The surface that the binder covered had two parts: a patch of short strands and loops on the folded body of the target, and a long tail rich in serine, threonine and glycine. The target was the ferredoxin subunit of a non-heme iron oxygenase from Nitrospirota, and the binder was a 63-residue minibinder built on β-strands. All structures and outcomes here were predicted by computer, and none was measured.

The target sequence: MEKQFRSVAQLSDLPPGTCLSIELPEAGIALFNVKGEVFALDNTCPHAGGPLGEGCLTGDLVACPWHGWKFNVRTGACLKNPSPSWQVTRYETRVVNGEVQVLLPISQSSSTTKSLGNEGVGAAHETA

The starting binder: GYERIRVYDRDGTYYYRRFRAEDLNLDLFRRNRYLIKDPDGVYYRLIRDFYGRYFLRRVRLLQ

The two are predicted to dock like this:
């Protein structure tokens, strides 16, 4: 599978100790800055799907904003359950000319996005 | 037919919306890589949680 680095954020938008969610057609990415070093995980918490880049970063651990599950941003390992089935995908990162870059698969195709017509959805907002 | 799917906002609040089942390719959604764009131009990421349940999370794509 071919991969290439893709610029996804300015480093100035990711101060040390902060998180940022980046949504691309092919993947949701959570970025983290730990004392000037940038890490990237998949943005989807494996517990219930919360966006990790909207979480709270303390040291090397991000707490998911939905249920507080914690993950090591360097490795993707789940603190509560370290087995590989709970590990979040980690992406390789670099900073070039003030830009945060993430190593992602080259093939960004329209097949990763399905556009629905009016026949494909019900009303835009329904309550239970 | 239609399936009622839970739709989450970024803060974890949610509502339900109906989607035509044949437009949801569940085999492809196992990887949490697929987006759905509705007729109003709103994007959703289809997510399958650890327990095998699926839902949509509303997302804003990088411009």
């Amino acid at each position: 599978m071919e991969k290439q680095f893709r610029s996804v954020a300015q480093l100035s938008d990711l101060p040390p100790g902060t998180c940022l969610s980046i949504e691309l057609p092919e993947a949701g990415i959570a970025l983290f800055n730990v004392k000037g070093e940038v890490f990237a995980l998949d943005n989807t918490c494996p517990h219930a799907g919360g966006p990790l880049g909207e979480g709270c970063l303390t040291g090397d651990l991000v707490a998911c904003p939905w249920h507080g599950w914690k993950f090591n941003v360097r490795t993707g390992a789940c603190l509560k359950n370290p087995s590989p089935s709970w590990q979040v995908t980690r992406y390789e990162t670099r900073v070039v000319n003030g830009e945060v870059q993430v190593l992602l698969p080259i093939s960004q195709s329209s097949s990763t996005t399905k556009s629905l017509g009016n026949e494909g959805v019900g009303a835009a907002h329904e309550t239970a | 037919g239609y399936e009622r799917i839970r739709v989450y906002d970024r803060d974890g609040t949610y509502y339900y919306r109906r989607f035509r089942a044949e437009d949801l390719n569940l085999d492809l959604f196992r990887r949490n890589r697929y987006l759905i764009k509705d007729p109003d131009g709103v994007y959703y990421r289809l997510i399958r949680d650890f327990y095998g349940r699926y839902f949509l999370r509303r997302v804003r794509l990088l411009q």

At the outset, the binder's second and fourth strands paired with the tail, while its fifth and sixth lay against the folded body. Each candidate was made by changing binder residues in the current lead, the best design up to that point.

The first candidate combined L35A and R45G, and predicted affinity fell steeply. Leu35 had rested against the target's Pro25 and Thr113, and Arg45 had formed a salt bridge with target Glu23. With both side chains cut back, the binder could not be placed reliably. Either change, or both, could have been responsible.

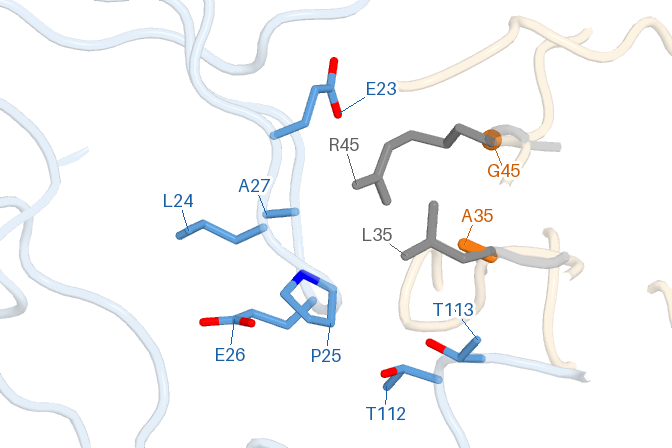
L35A and R45G are laid onto the earlier pose near target Glu23, Pro25 and Thr113, with old side chains gray, new ones orange and target residues blue. In every panel, a dashed line is a polar contact in that particular model; a bond that most other predictions lack is treated as absent in the text.

Next came R10P, N25E and F50Y, and the modelled interface improved. Pro10 gave up a salt bridge to target Glu54 but kept the backbone hydrogen bond to target Trp66. Glu25 paired with the target's Lys114, where asparagine had made no lasting contact, and Tyr50 stayed against target Trp86. The new charge pair may have helped, though it was not tested alone. All three changes were carried forward.

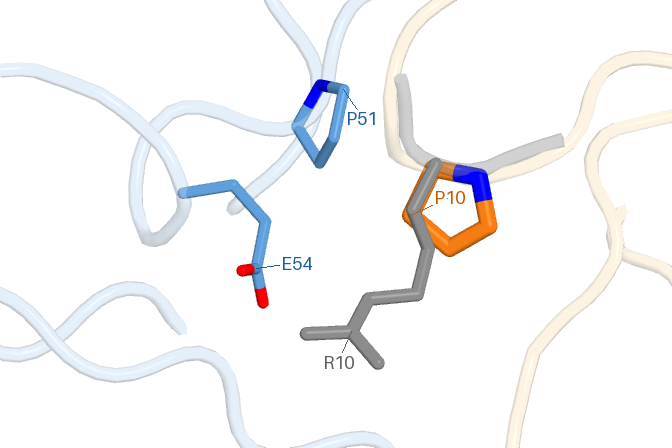
R10P is shown beside target Pro51 and Glu54.

F55I, on its own, brought a predicted gain. Phe55 had leaned on the target's Ala48 and Trp66, which isoleucine only grazed, while binder Tyr50 and Tyr51 now met target His47. Perhaps the smaller, β-branched side chain, well suited to a strand, let the nearby loop settle closer. This candidate became the current lead.

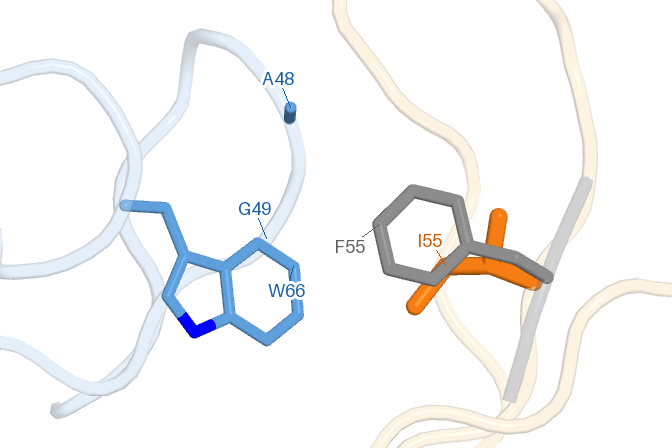
F55I appears with target Ala48, Gly49 and Trp66.

With K37R, predicted affinity held steady, and the lysine stayed. Both residues hydrogen-bonded through their backbone to that of the target's Lys114 and Leu116. Such pairing is presumably indifferent to a swap between two long, positive side chains.

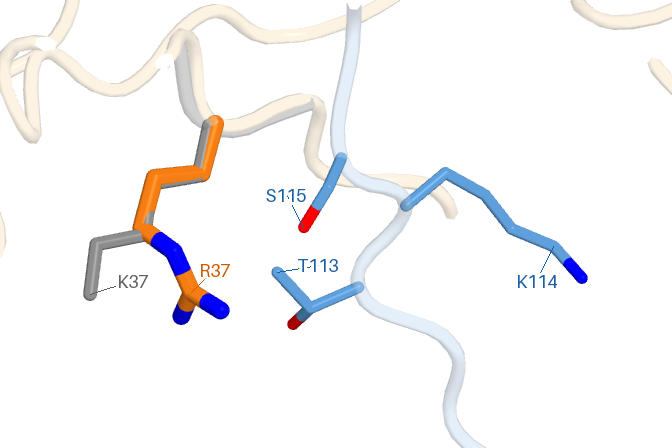
K37R is seen alongside target Thr113, Lys114 and Ser115.

R57I produced a large predicted loss. Arg57 had made a salt bridge to the target's Glu23, hydrogen-bonded to its Thr44 and the backbone of its Gly49, and lain against its Pro51 and Trp66. Isoleucine merely touched Gly49 and Trp66. Arginine offers reach, charge and several hydrogen-bond donors at once, and a short hydrocarbon apparently could not stand in for it.

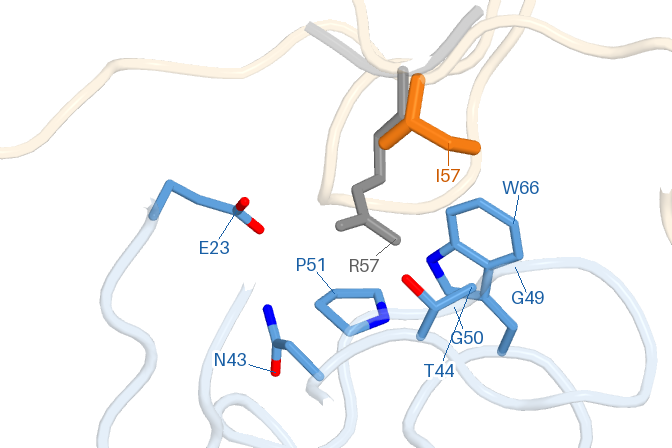
R57I is shown among target Glu23, Thr44, Gly49, Pro51 and Trp66.

When P10R, R18E and L35R were made together, the modelled interface deteriorated sharply. Arg10 recovered the salt bridge to target Glu54 but lost the bond to target Trp66, and position 18 remained marginal. Arg35 lost leucine's contacts with the target's Pro25, Thr113 and Lys114, and the binder shifted. Restoring a charge pair did not offset the rest.

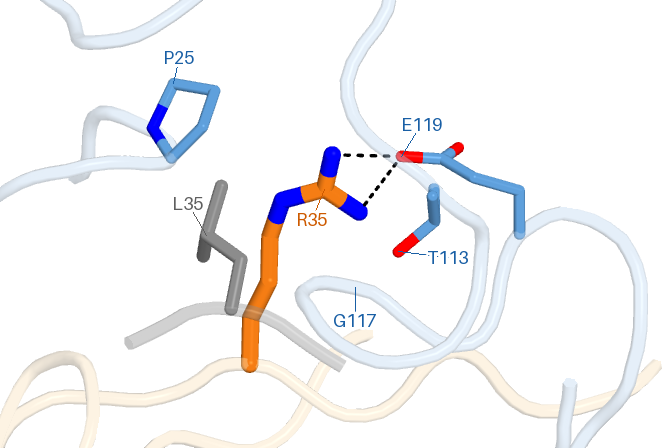
L35R appears with target Pro25, Thr113, Gly117 and Glu119.

G12F, L35E and I36Q lowered predicted affinity. Phe12 gained contact with the target's Trp66 and His67, and Gln36 hydrogen-bonded to the backbone of its Leu116. Glu35, however, scarcely reached leucine's former partners, and the binder moved. A charge beside the nonpolar ring of target Pro25 may have cost more than the new contacts returned.

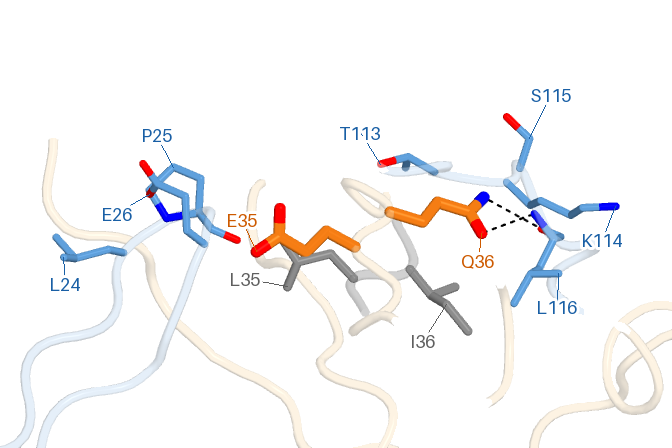
L35E and I36Q are drawn with target Pro25, Thr113, Lys114 and Leu116.

The pair P10A and R17H gave a predicted loss. Ala10 preserved the backbone bond to target Trp66, whereas His17 touched only Val121 of the target, where arginine had also reached Leu116. Shorter reach at one position or a more flexible loop at the other could account for this.

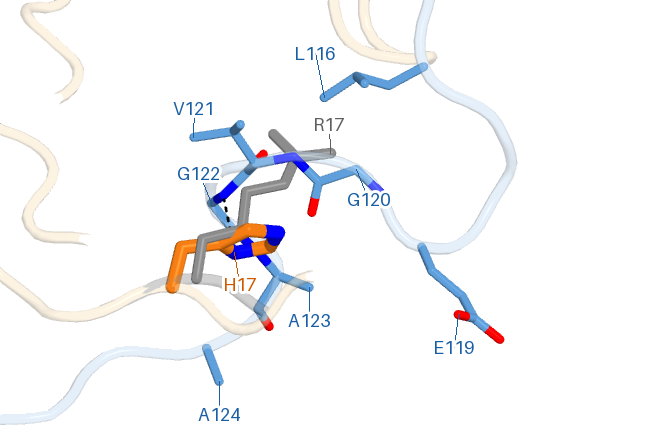
R17H is shown near target Leu116 and Val121.

Another candidate carried L35K, K37M and R45A, and predicted affinity dropped a long way. No trustworthy placement emerged, so there were no new contacts to read. Like the first candidate, it had lost both binder Leu35 and binder Arg45, which suggested that their hold around target Glu23 and Pro25 helped position the whole binder.

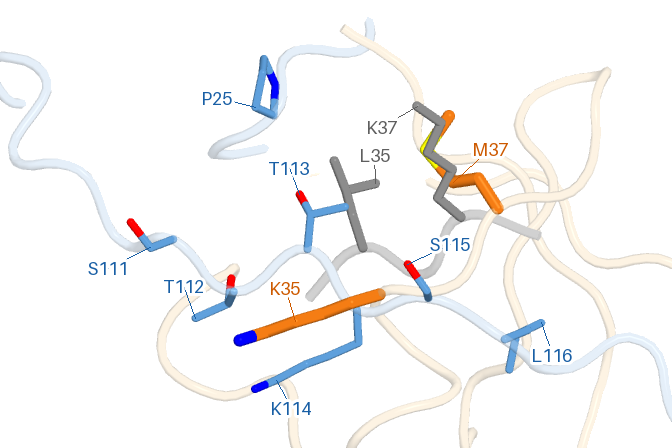
L35K and K37M are laid onto the earlier pose beside target Pro25 and Ser111 through Leu116.

Y8W made the modelled interface deteriorate. Tryptophan sat against target Trp66 as tyrosine had, but binder Pro10 lost its backbone bond to that same residue, and some contacts with the tail disappeared. The larger ring may have nudged its neighbours out of place.

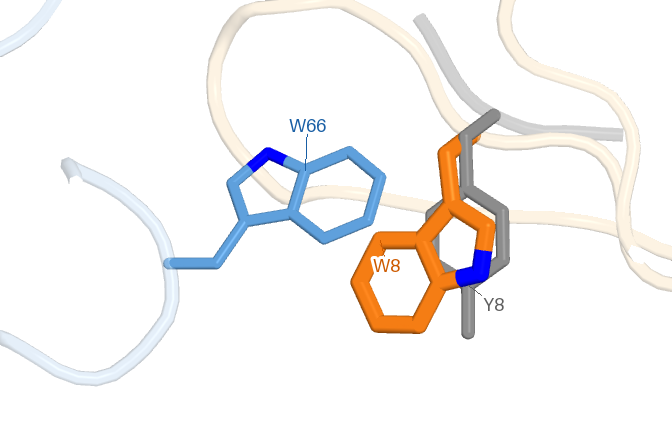
Y8W is seen next to target Trp66.

L35R was then tried alone, and predicted affinity fell. Arginine still touched target Pro25 and even hydrogen-bonded to target Thr113, but the binder shifted, and its positions 35 and 37 lost backbone bonds to the target's Lys114 and Leu116. This isolated the position: a compact, nonpolar side chain seemed better at keeping strand and tail aligned.

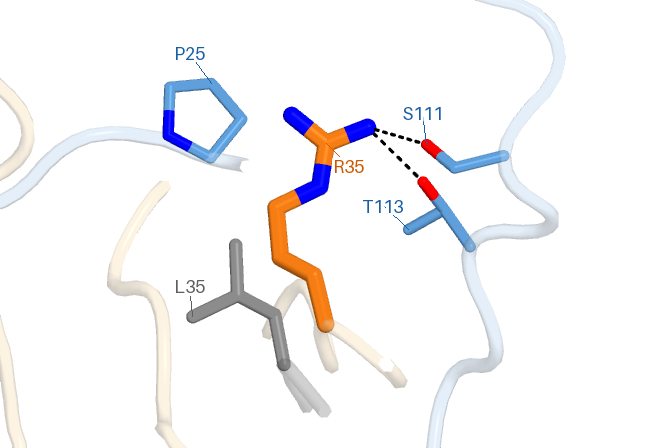
L35R is drawn with target Pro25, Ser111 and Thr113.

R60K left the modelled interface about as good as before and was not kept. Either side chain only brushed target Glu23 from a binder loop. A salt bridge appeared between binder Asp23 and target Lys114, without evident benefit.

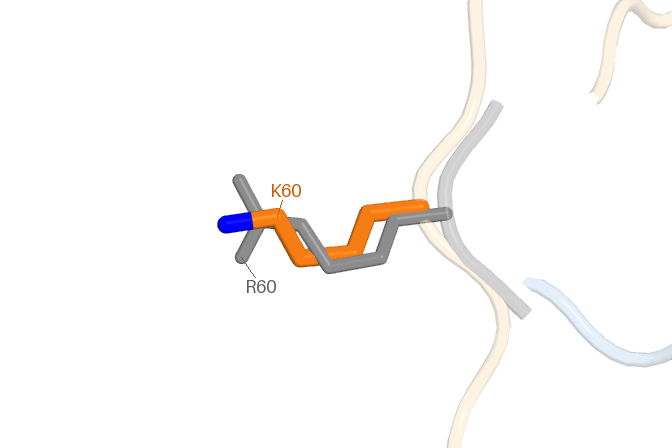
R60K is shown with no target residue near enough to draw.

For Y50R, there was neither a predicted gain nor a loss. Like tyrosine, arginine lay against the target's His47 and Trp86 and kept the backbone bond to His47. It traded a bond to the backbone of target Pro46 for one to that of Ser85. Both side chains end in flat groups, which may explain the tolerance. Tyrosine was retained.

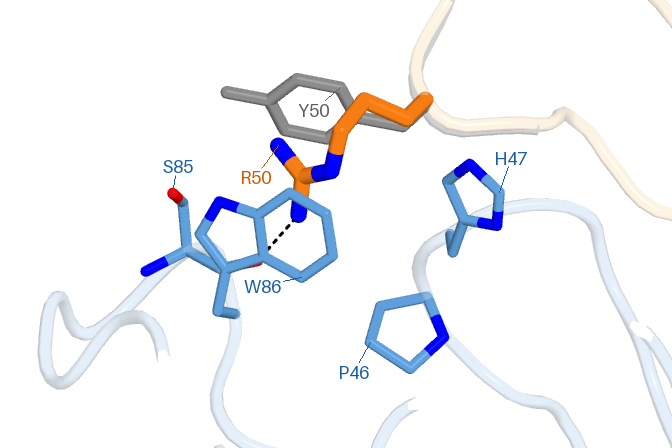
Y50R appears among target Pro46, His47, Ser85 and Trp86.

After I36A, predicted affinity was essentially unchanged, and the current lead stood. Alanine still reached target Leu116 and also touched target Lys114, while other tail contacts came and went. The bulk of isoleucine seemed dispensable here.

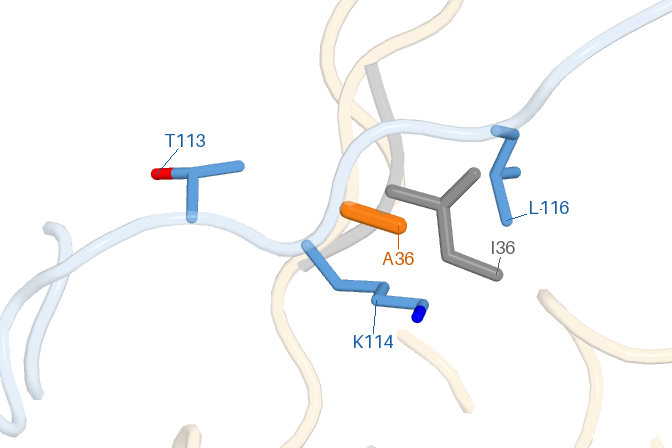
I36A is shown beside target Thr113, Lys114 and Leu116.

E3I and D27R came together, and predicted affinity rose. Neither original residue had made a lasting contact, and the new ones only skimmed the target, Ile3 at its Leu116 and Arg27 around its Pro25 and Ser109. The binder shifted, however, bringing its Phe29 against target Pro25 and Glu26 and its Arg30 against target Met1, while giving up some tail contacts. Removing two negative charges may have eased the approach to this acidic stretch. Both changes entered the current lead.

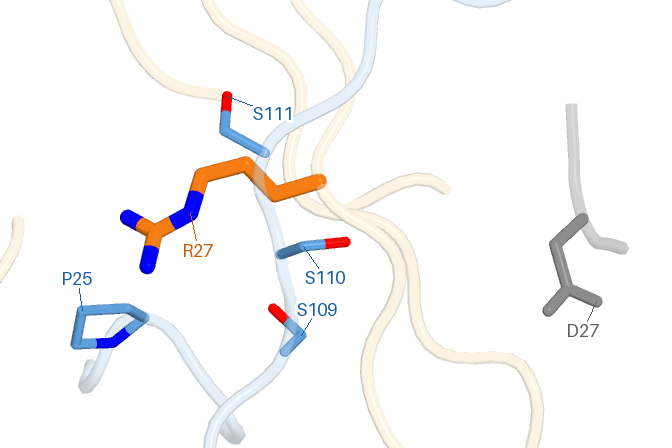
D27R is shown near target Pro25 and Ser109 through Ser111, with the old binder laid onto the new pose.

L26M with R31M made no appreciable difference to predicted affinity, and neither was adopted. Met26 took over leucine's contact with target Leu116, and Met31 rested on target Thr89, to which arginine had hydrogen-bonded. That bond appeared replaceable.

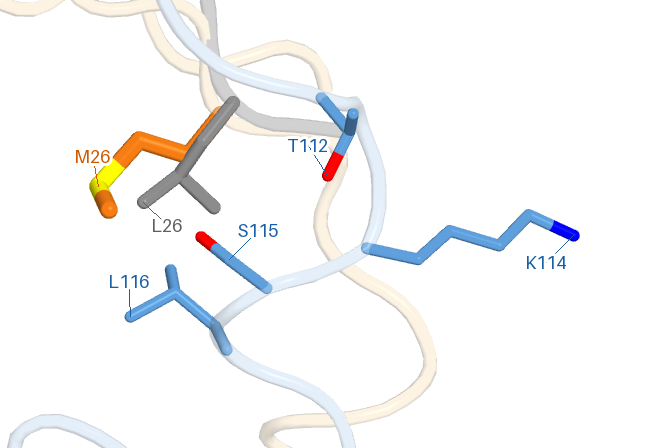
L26M is drawn with target Thr112, Lys114, Ser115 and Leu116.

With R18D and N32D, the modelled interface deteriorated. Neither position touched the target consistently before or after, so direct contacts did not explain it. Elsewhere, binder Arg33 lost touch with target Ala27, while binder Ile3 reached target Val121.

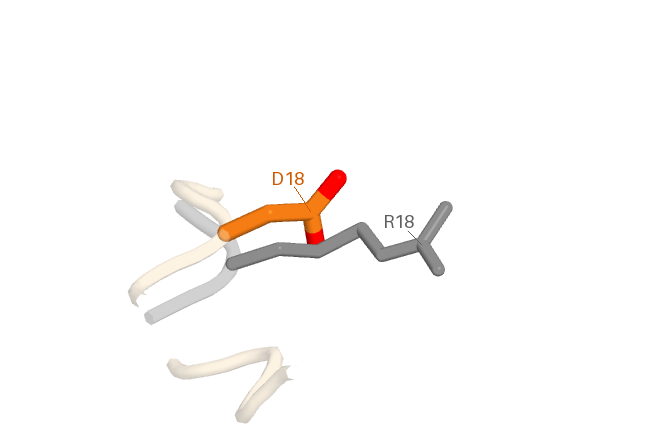
R18D appears without any target residue close enough to include.

The combination of F29Y, N32D and I36A left predicted affinity level and was set aside. Tyr29 kept phenylalanine's contacts with the target's Pro25, Glu26 and Ser109, and position 36 lost only a glancing touch. Since N32D was tolerated here, R18D became the likelier cause of the preceding loss, although the accompanying changes left that uncertain.

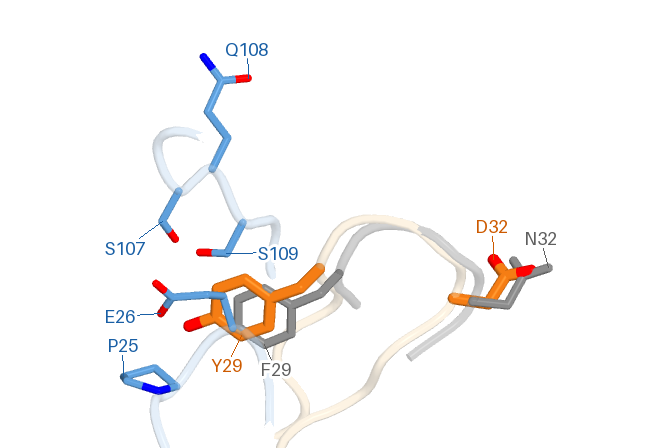
F29Y and N32D are shown with target Pro25, Glu26 and Ser109.

The best design overall was therefore the candidate that added E3I and D27R to R10P, N25E, F50Y and F55I. It showed a large predicted gain over the start, and its interface was modelled with confidence.

The final binder: GYIRIRVYDPDGTYYYRRFRAEDLELRLFRRNRYLIKDPDGVYYRLIRDYYGRYILRRVRLLQ

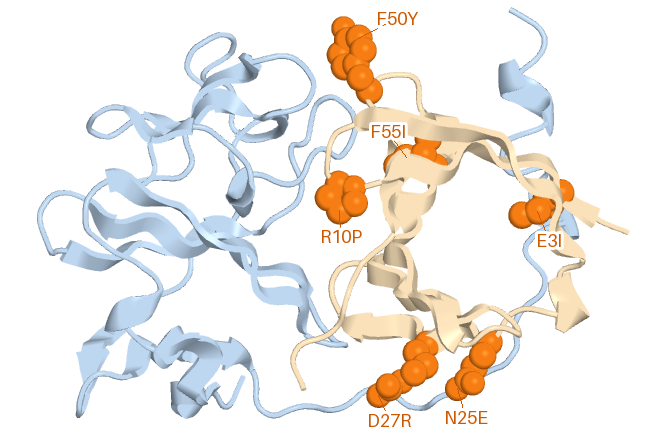
The whole final complex is shown with the target pale blue, the binder pale orange and the side chains that differ from the start as orange spheres.

What, then, did this target want from a binder? The predictions favored arginine at binder position 57, linking the target's Glu23, Thr44 and Gly49, and a nonpolar leucine at 35 against target Pro25. They supported keeping binder Arg45, a second partner for Glu23, though it was never changed alone. Near target Trp66, they preferred moderate size, with tyrosine over tryptophan at binder position 8 and isoleucine over phenylalanine at 55. Flat side chains suited binder position 50, against target His47 and Trp86, and either phenylalanine or tyrosine served at 29.

The predictions argued against a charge at binder position 35, a short hydrophobic residue at 57, and replacing Leu35 and Arg45 together. More tentatively, they disfavored acidic residues at binder positions 3, 18 and 27. Individual contacts with the tail were often exchangeable, and the designs with higher predicted affinity all kept their hold on the folded body around target Glu23, Pro25 and Trp66.